Researcher: The target is a MOSC domain-containing protein from an unclassified Pseudoalteromonas, possibly just one domain of it. The binder is a nanobody, and both are numbered sequentially.

Target sequence: MAVLCAIGFKHLKGGPIFEADKAKVTKAEGVNLGLPRKPSNRQVTILSLEQWLEACSALNITLPWFTRRANLLVSGIEFNAGHIGKVINIGDLQLLVTGETEPCYKMDWVHPGLSAALNCYFRAGVTCKVINNANIEVGNAMHITEQLSLF

Starting nanobody: QVQLVESGGGLVQAGGSLRLSCAASRRDIRLLSYAWFRQAPGKEREFVAKIRTVFDTTTYGDSVKGRFTISRDNAEYLVYLQMDSLKPEDTAVYYCAAERTASRSNDESKFSYWGQGTQVTVSS

In silico complex, binder last:
Amino acid sequence: MAVLCAIGFKHLKGGPIFEADKAKVTKAEGVNLGLPRKPSNRQVTILSLEQWLEACSALNITLPWFTRRANLLVSGIEFNAGHIGKVINIGDLQLLVTGETEPCYKMDWVHPGLSAALNCYFRAGVTCKVINNANIEVGNAMHITEQLSLF
Amino acid sequence: QVQLVESGGGLVQAGGSLRLSCAASRRDIRLLSYAWFRQAPGKEREFVAKIRTVFDTTTYGDSVKGRFTISRDNAEYLVYLQMDSLKPEDTAVYYCAAERTASRSNDESKFSYWGQGTQVTVSS
Repeated sequence: MAVLCAIGFKHLKGGPIFEADKAKVTKAEGVNLGLPRKPSNRQVTILSLEQWLEACSALNITLPWFTRRANLLVSGIEFNAGHIGKVINIGDLQLLVTGETEPCYKMDWVHPGLSAALNCYFRAGVTCKVINNANIEVGNAMHITEQLSLF
Repeated sequence: QVQLVESGGGLVQAGGSLRLSCAASRRDIRLLSYAWFRQAPGKEREFVAKIRTVFDTTTYGDSVKGRFTISRDNAEYLVYLQMDSLKPEDTAVYYCAAERTASRSNDESKFSYWGQGTQVTVSS
């Protein structure tokens, strides 16, 4: 039902976004294709296609998903506050949902009002922390489970 | 479930043109790629063209580059294949396909939705 649609990465902070069909994801570096991300509550960001399109529709515009600069694009799910603290599973990868992504005011440099349109209803996506090392590929099935006991 | 229906196939003389259409039974914003594949008698199905809807990027098989153009109409949820300078070796059943990802792969195994096909015959 839900699926990994795209993977984005960058080689330089603030630089262009590149696409990949496959990635290694690690606890130490996050999505390991470009600039590493140390463990944190915003180690990996995930954008819902449906919610991105809602933000664009609210402004009557069309923008590519990588405008938000998230690591992962998924479809077949809309994020909400009930997902915080749960585990996103993408193939063998497990990600702890840590919160809602806060859009940067720099989104208004892309289009007036974009930051405000993204700053509600989880339209800017979710922040995650990597639980295990795994490889992912575009097309992997995605689902959300409860966080099991800490071990 | 989305169903794909091709139309516009037929008989055409070499050097001629034909436009294929692919209609989805309903709008599905999750379908991020549409492609055309073709299968000639006795041959394996081969990739013809793909359009990635979120990026509006296109890719083509080597044998059709410069002669075929894939495009889409978001308002009518249609995907087209404009085929110009047709050759007898373009004779095949043409299939419309779609997938829920923005994969850069043109492998047919990545496509989950398929039409029934439309025959294109190019006479010499």

What is the site like?

Modeller: It combines strand residues such as the target's Cys5, Glu19 and Ser75, helical ones such as Leu49, Leu53 and Trp65, and loop residues such as Asp21. All the structures and binding effects here are computed, not measured.

Researcher: Does replacing the binder's Val54 with Pro and Arg100 with Tyr make it a weaker binder?

Modeller: Yes, it is predicted to be much weaker. In CDR2, Val54 rests on the target's Trp65, while Arg100 in CDR3 hydrogen-bonds to the target's Met1 and Ser75. The mutant has no reliable placement. Proline may strain the loop, or tyrosine may miss those bonds. The starting design remains the current lead.

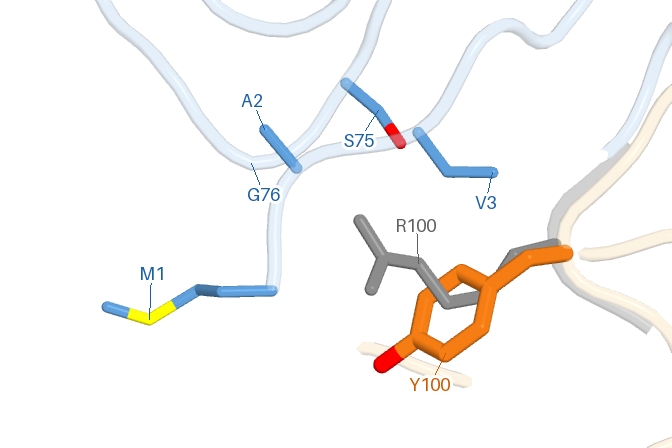
Arg100 to Tyr, overlaid on the earlier pose near Met1, Val3 and Ser75, with the old side chain gray, the new one orange and target residues blue. These views use one predicted model apiece and draw its polar contacts as dashes; the description keeps to bonds found in a majority of the models.

Researcher: Is Phe55 to Trp with Arg104 to Leu likely to harm binding?

Modeller: No, it is likely beneficial, and both carry forward. Phe55 in CDR2 touches the target's Glu19, Trp65 and Phe66, whereas tryptophan concentrates on Trp65. In CDR3, Leu104 keeps arginine's backbone hydrogen bond to the target's Asp21 and adds packing against Glu19 and Ala20. That snugger fit may help, though neither replacement is tested alone.

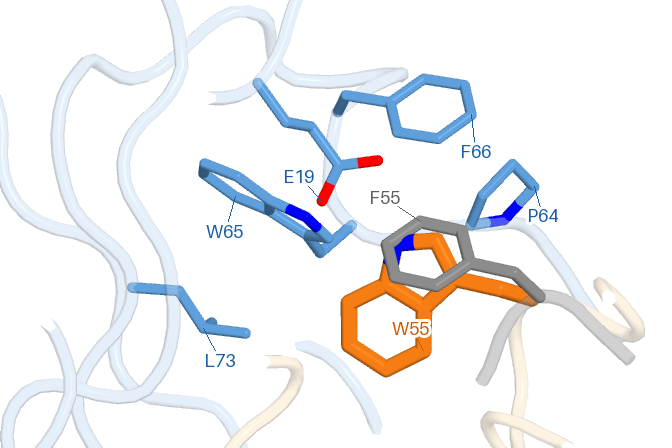
Phe55 to Trp, near the target's Glu19, Trp65 and Phe66.

Researcher: What happens with Leu31 to Ile, Asp56 to Gly and Glu99 to Arg?

Modeller: Predicted binding improves, making this the current lead. These positions, in CDR1, CDR2 and CDR3 respectively, make no lasting target contact before or after, so the effect is presumably indirect. The binder's Arg30 gains hydrogen bonds to the target's Met1 backbone and Ser75, while Arg100 loses its backbone bonds there.

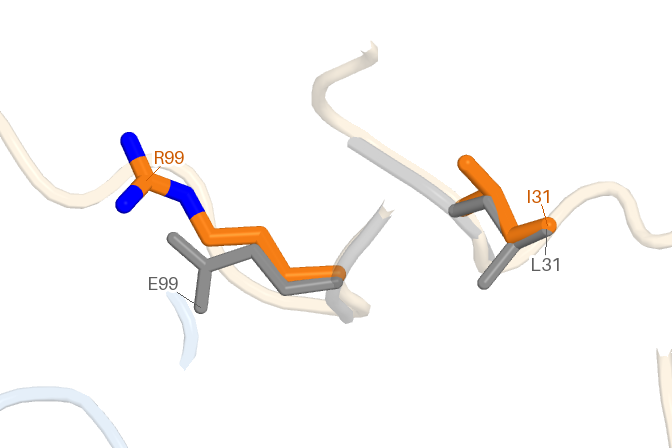
Leu31 to Ile and Glu99 to Arg, with no target residue close enough to draw.

Researcher: Where does Trp55 to Tyr with Ser103 to Gly land relative to the current lead?

Modeller: Far below it in the predictions, with no convincing pose. In the lead, Trp55 lies against the target's Pro64 and Trp65 and hydrogen-bonds to the Leu63 backbone, and Ser103 in CDR3 bonds to Asp21. Tyrosine lacks the indole NH and glycine the hydroxyl, so either loss could matter.

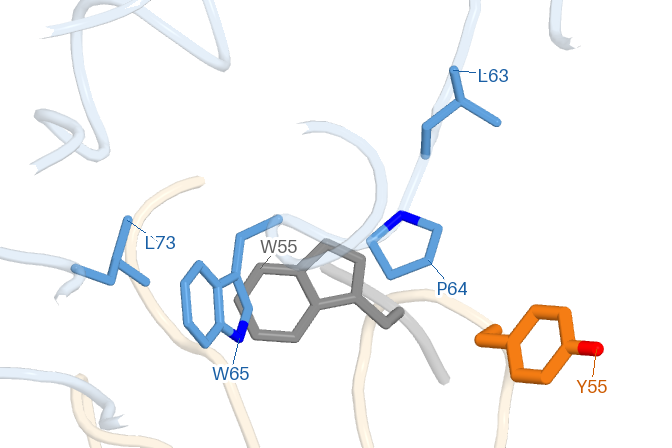
Trp55 to Tyr, beside the target's Leu63, Pro64 and Trp65.

Researcher: Do Ile29 to Tyr, Ser103 to Asn and Leu104 to Ile weaken the binder?

Modeller: Yes, greatly, as modelled, and the pose moves. Position 29 in CDR1 only grazes the target either way. Asn103 loses serine's bond to the target's Asp21, and Ile104 merely brushes Asp21, giving up leucine's packing and backbone bond. This stretch of CDR3 seems sensitive to side-chain shape.

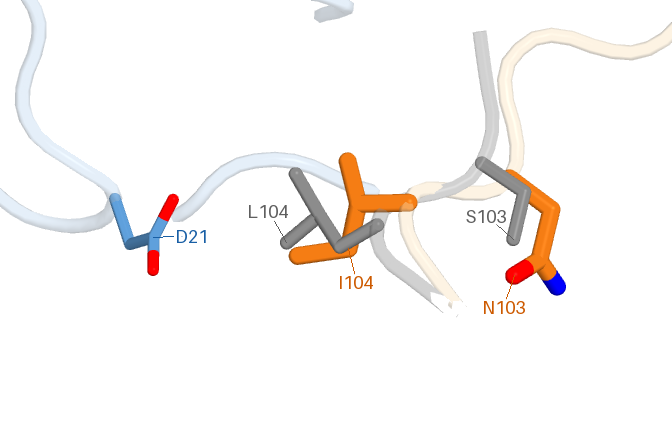
Leu104 to Ile and Ser103 to Asn near the target's Asp21, with the old binder overlaid on the new pose.

Researcher: Would Arg30 to Ser with Leu104 to Gly be harmful?

Modeller: Yes, likely very harmful, and no dependable pose emerges. Arg30 reaches from CDR1 to bond with the target's Met1 and Ser75, probably too far for serine. Glycine also removes the side chain that covers the target's Glu19, Ala20 and Asp21.

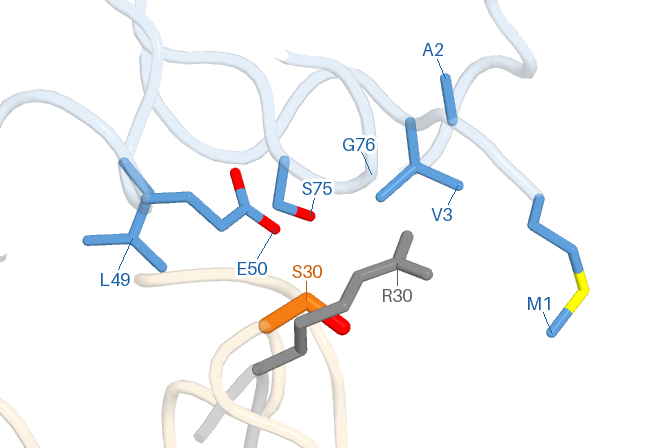
Arg30 to Ser, near the target's Met1, Ser75 and Gly76.

Researcher: What if we go with Tyr34 to Thr and Val54 to Ile?

Modeller: Computed binding improves, and this becomes the current lead. Position 34 in CDR1 has no persistent target contact with either residue. Ile54 sits against the target's Leu53, as valine does in the previous lead, and neighbouring Trp55 gains contact with Leu49. The extra carbon may fill this hydrophobic patch better, though Thr34 could contribute indirectly.

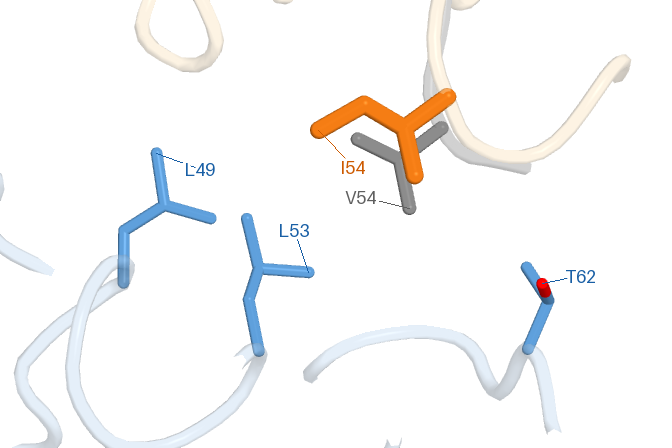
Val54 to Ile, near the target's Leu49, Leu53 and Thr62.

Researcher: How does a mutant with Arg30 to Tyr, Arg52 to Tyr and Leu104 to Phe compare?

Modeller: It is predicted far below the current lead, without a trustworthy placement. Arg52 in CDR2 forms a salt bridge with the target's Glu19, which neutral tyrosine cannot do. Arg30's bonds to Met1 and Ser75 and Leu104's fit at Glu19 and Asp21 are also at stake, so the cause is unresolved.

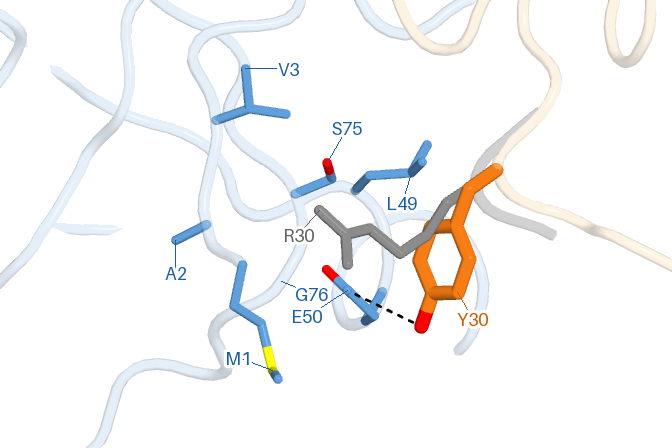
Arg30 to Tyr, near the target's Met1, Glu50 and Ser75.

Researcher: Is the binder weaker with Arg30 to Phe, Thr101 to Ser and Leu104 to Phe?

Modeller: Yes, it is expected to be far weaker, and its pose is uncertain. Phenylalanine's ring cannot supply Arg30's hydrogen bonds and may be too bulky at 104. Thr101 in CDR3 nestles against the target's Cys5 and Val138, and serine lacks the methyl group that probably helps there.

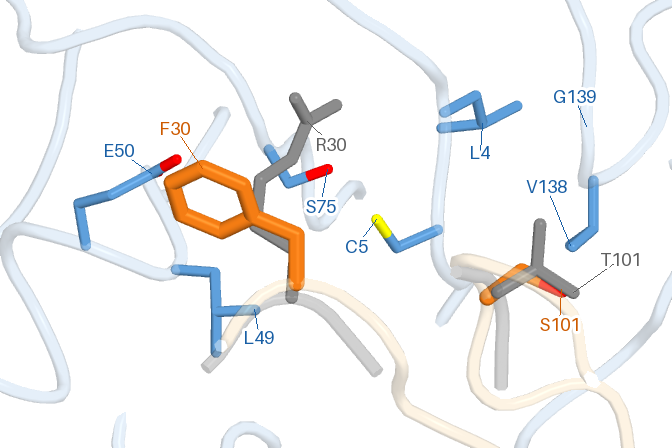
Arg30 to Phe and Thr101 to Ser, with the target's Cys5, Ser75 and Val138.

Researcher: Is Arg100 to Lys with Ala102 to Gly likely to hurt?

Modeller: Yes, it is likely harmful, though less drastically. Both residues at 100 only skim the target, and position 102 in CDR3 keeps its backbone bond to the target's Cys5. The changes appear in CDR2: Ile54 leaves the target's Leu53, and Trp55 trades Leu49 and Leu63 for Glu19 and Phe66. The local contacts don't explain that shift.

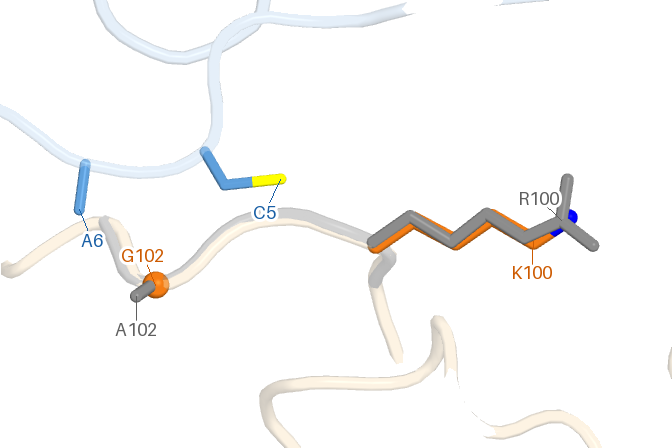
Ala102 to Gly and Arg100 to Lys, near the target's Cys5 and Ala6.

Researcher: What do Arg30 to Gln and Arg100 to Met do to binding?

Modeller: It gets much weaker in the predictions. Gln30 touches the target's Leu49 instead of bonding to Met1 and Ser75, and the binder's Ile29 loses Leu53. Met100 is as peripheral as the arginine it replaces, which points tentatively to position 30.

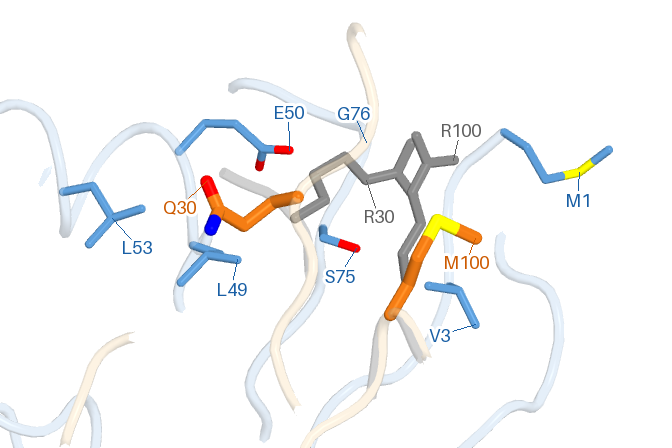
Arg30 to Gln and Arg100 to Met, near the target's Met1, Leu49 and Ser75.

Researcher: Where does Arg100 to Phe with Thr101 to Asn land?

Modeller: Far below the current lead, as computed. Phe100 remains in only light contact, and Asn101 still meets the target's Cys5 and Val138. However, the unchanged Arg30 loses its bonds to Met1 and Ser75, suggesting that this part of CDR3 helps position it.

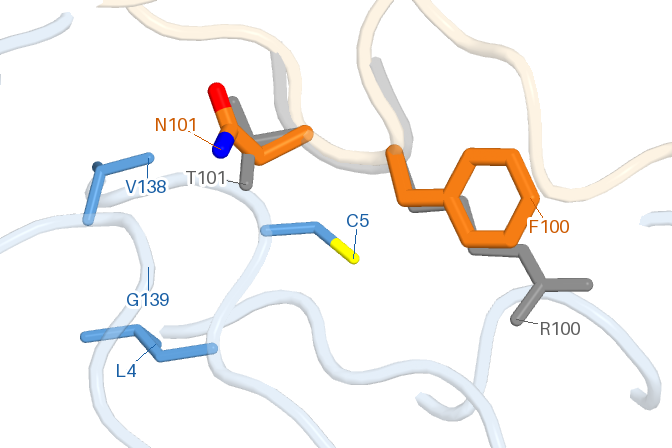
Thr101 to Asn and Arg100 to Phe, near the target's Cys5 and Val138.

Researcher: Do Ile54 to Val and Trp55 to Phe give a weaker binder?

Modeller: Yes, a much weaker one is predicted. Val54 brushes several residues instead of settling on the target's Leu53. Phe55 touches Trp65 and Leu73 but loses Leu49, Pro64 and the Leu63 hydrogen bond. Both replacements restore starting residues, and the larger pair seems to fill this surface better.

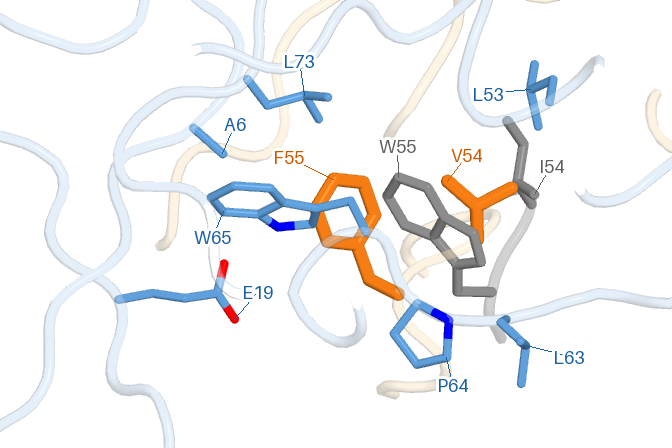
Trp55 to Phe and Ile54 to Val, near the target's Leu53, Leu63 and Trp65.

Researcher: Would Trp55 to Tyr with Leu104 to Asp do harm?

Modeller: Yes, probably severe harm, with no credible pose. Tyrosine may not reproduce tryptophan's broad packing and its bond to the target's Leu63. Aspartate replaces a hydrophobic contact with a negative charge beside the target's Glu19 and Asp21, where repulsion is plausible.

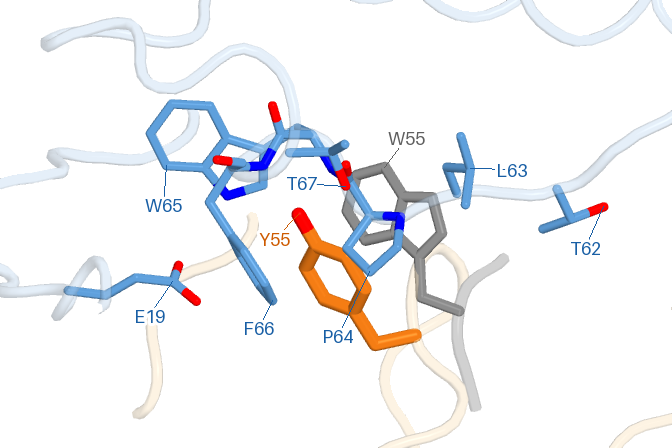
Trp55 to Tyr, overlaid on the earlier pose near the target's Leu63, Pro64 and Trp65.

Researcher: What happens with Trp55 to Phe and Ser103 to Gly?

Modeller: Modelled binding weakens sharply. Phe55 keeps the target's Pro64 and Trp65 but loses Leu49 and the Leu63 bond. Gly103 drops serine's bond to Asp21 and makes only glancing contacts. Both lost hydrogen bonds may contribute.

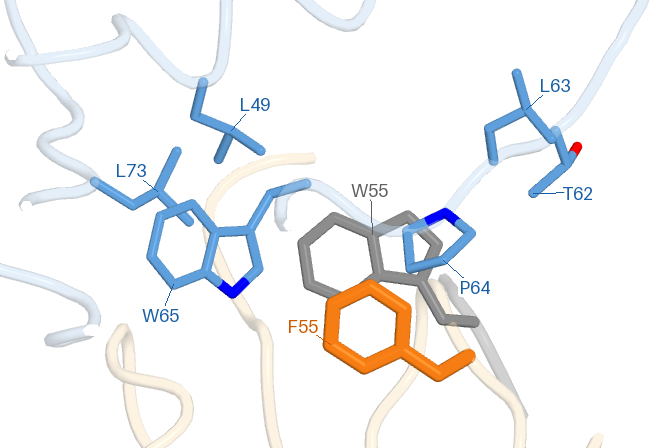
Trp55 to Phe, near the target's Leu49, Leu63 and Trp65.

Researcher: Which design is best overall?

Modeller: The current lead, carrying Ile31, Thr34, Ile54, Trp55, Gly56, Arg99 and Leu104. It has a confidently modelled interface and is predicted to bind far better than the start.

Final nanobody: QVQLVESGGGLVQAGGSLRLSCAASRRDIRILSTAWFRQAPGKEREFVAKIRTIWGTTTYGDSVKGRFTISRDNAEYLVYLQMDSLKPEDTAVYYCAARRTASLSNDESKFSYWGQGTQVTVSS

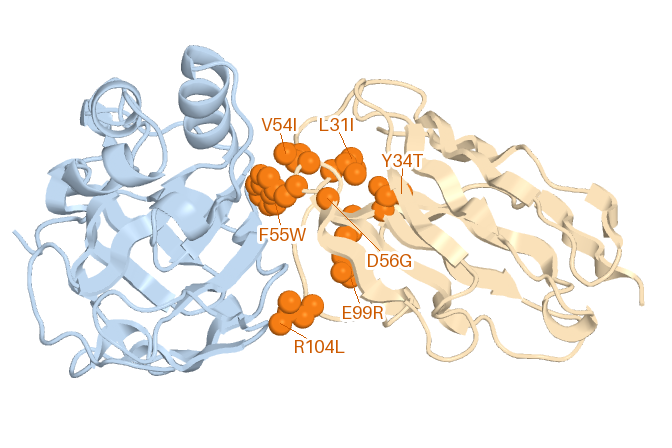
The whole final complex, with the target pale blue, the binder pale orange and the side chains that differ from the start as orange spheres.

Researcher: So what does this target want from a binder?

Modeller: The predictions favor hydrophobic packing flanked by well-placed polar groups, although the replacements come in groups, so individual roles are inferred. In CDR1, they favor Arg30 as a long hydrogen-bond donor to the target's Met1 and Ser75, with Ile29 and Leu32 covering nonpolar surface. In CDR2, they favor Ile54 on the target's Leu53, Trp55 spanning Leu49 and Trp65 while bonding to Leu63, and positive Arg52 opposite Glu19.

In CDR3, the favored arrangement has Thr101 and Ala102 against the target's Cys5, a small hydroxyl at 103, leucine at 104, and the backbone of 104 and 105 bonding to Asp21. The binder's Lys110 pairs with the target's Glu137. The predictions argue against replacing Arg30, shrinking Trp55, removing Ser103's hydroxyl or putting an acid at 104. They also suggest care with Arg100, since every mutant that alters it fares worse, even when its own contact is light.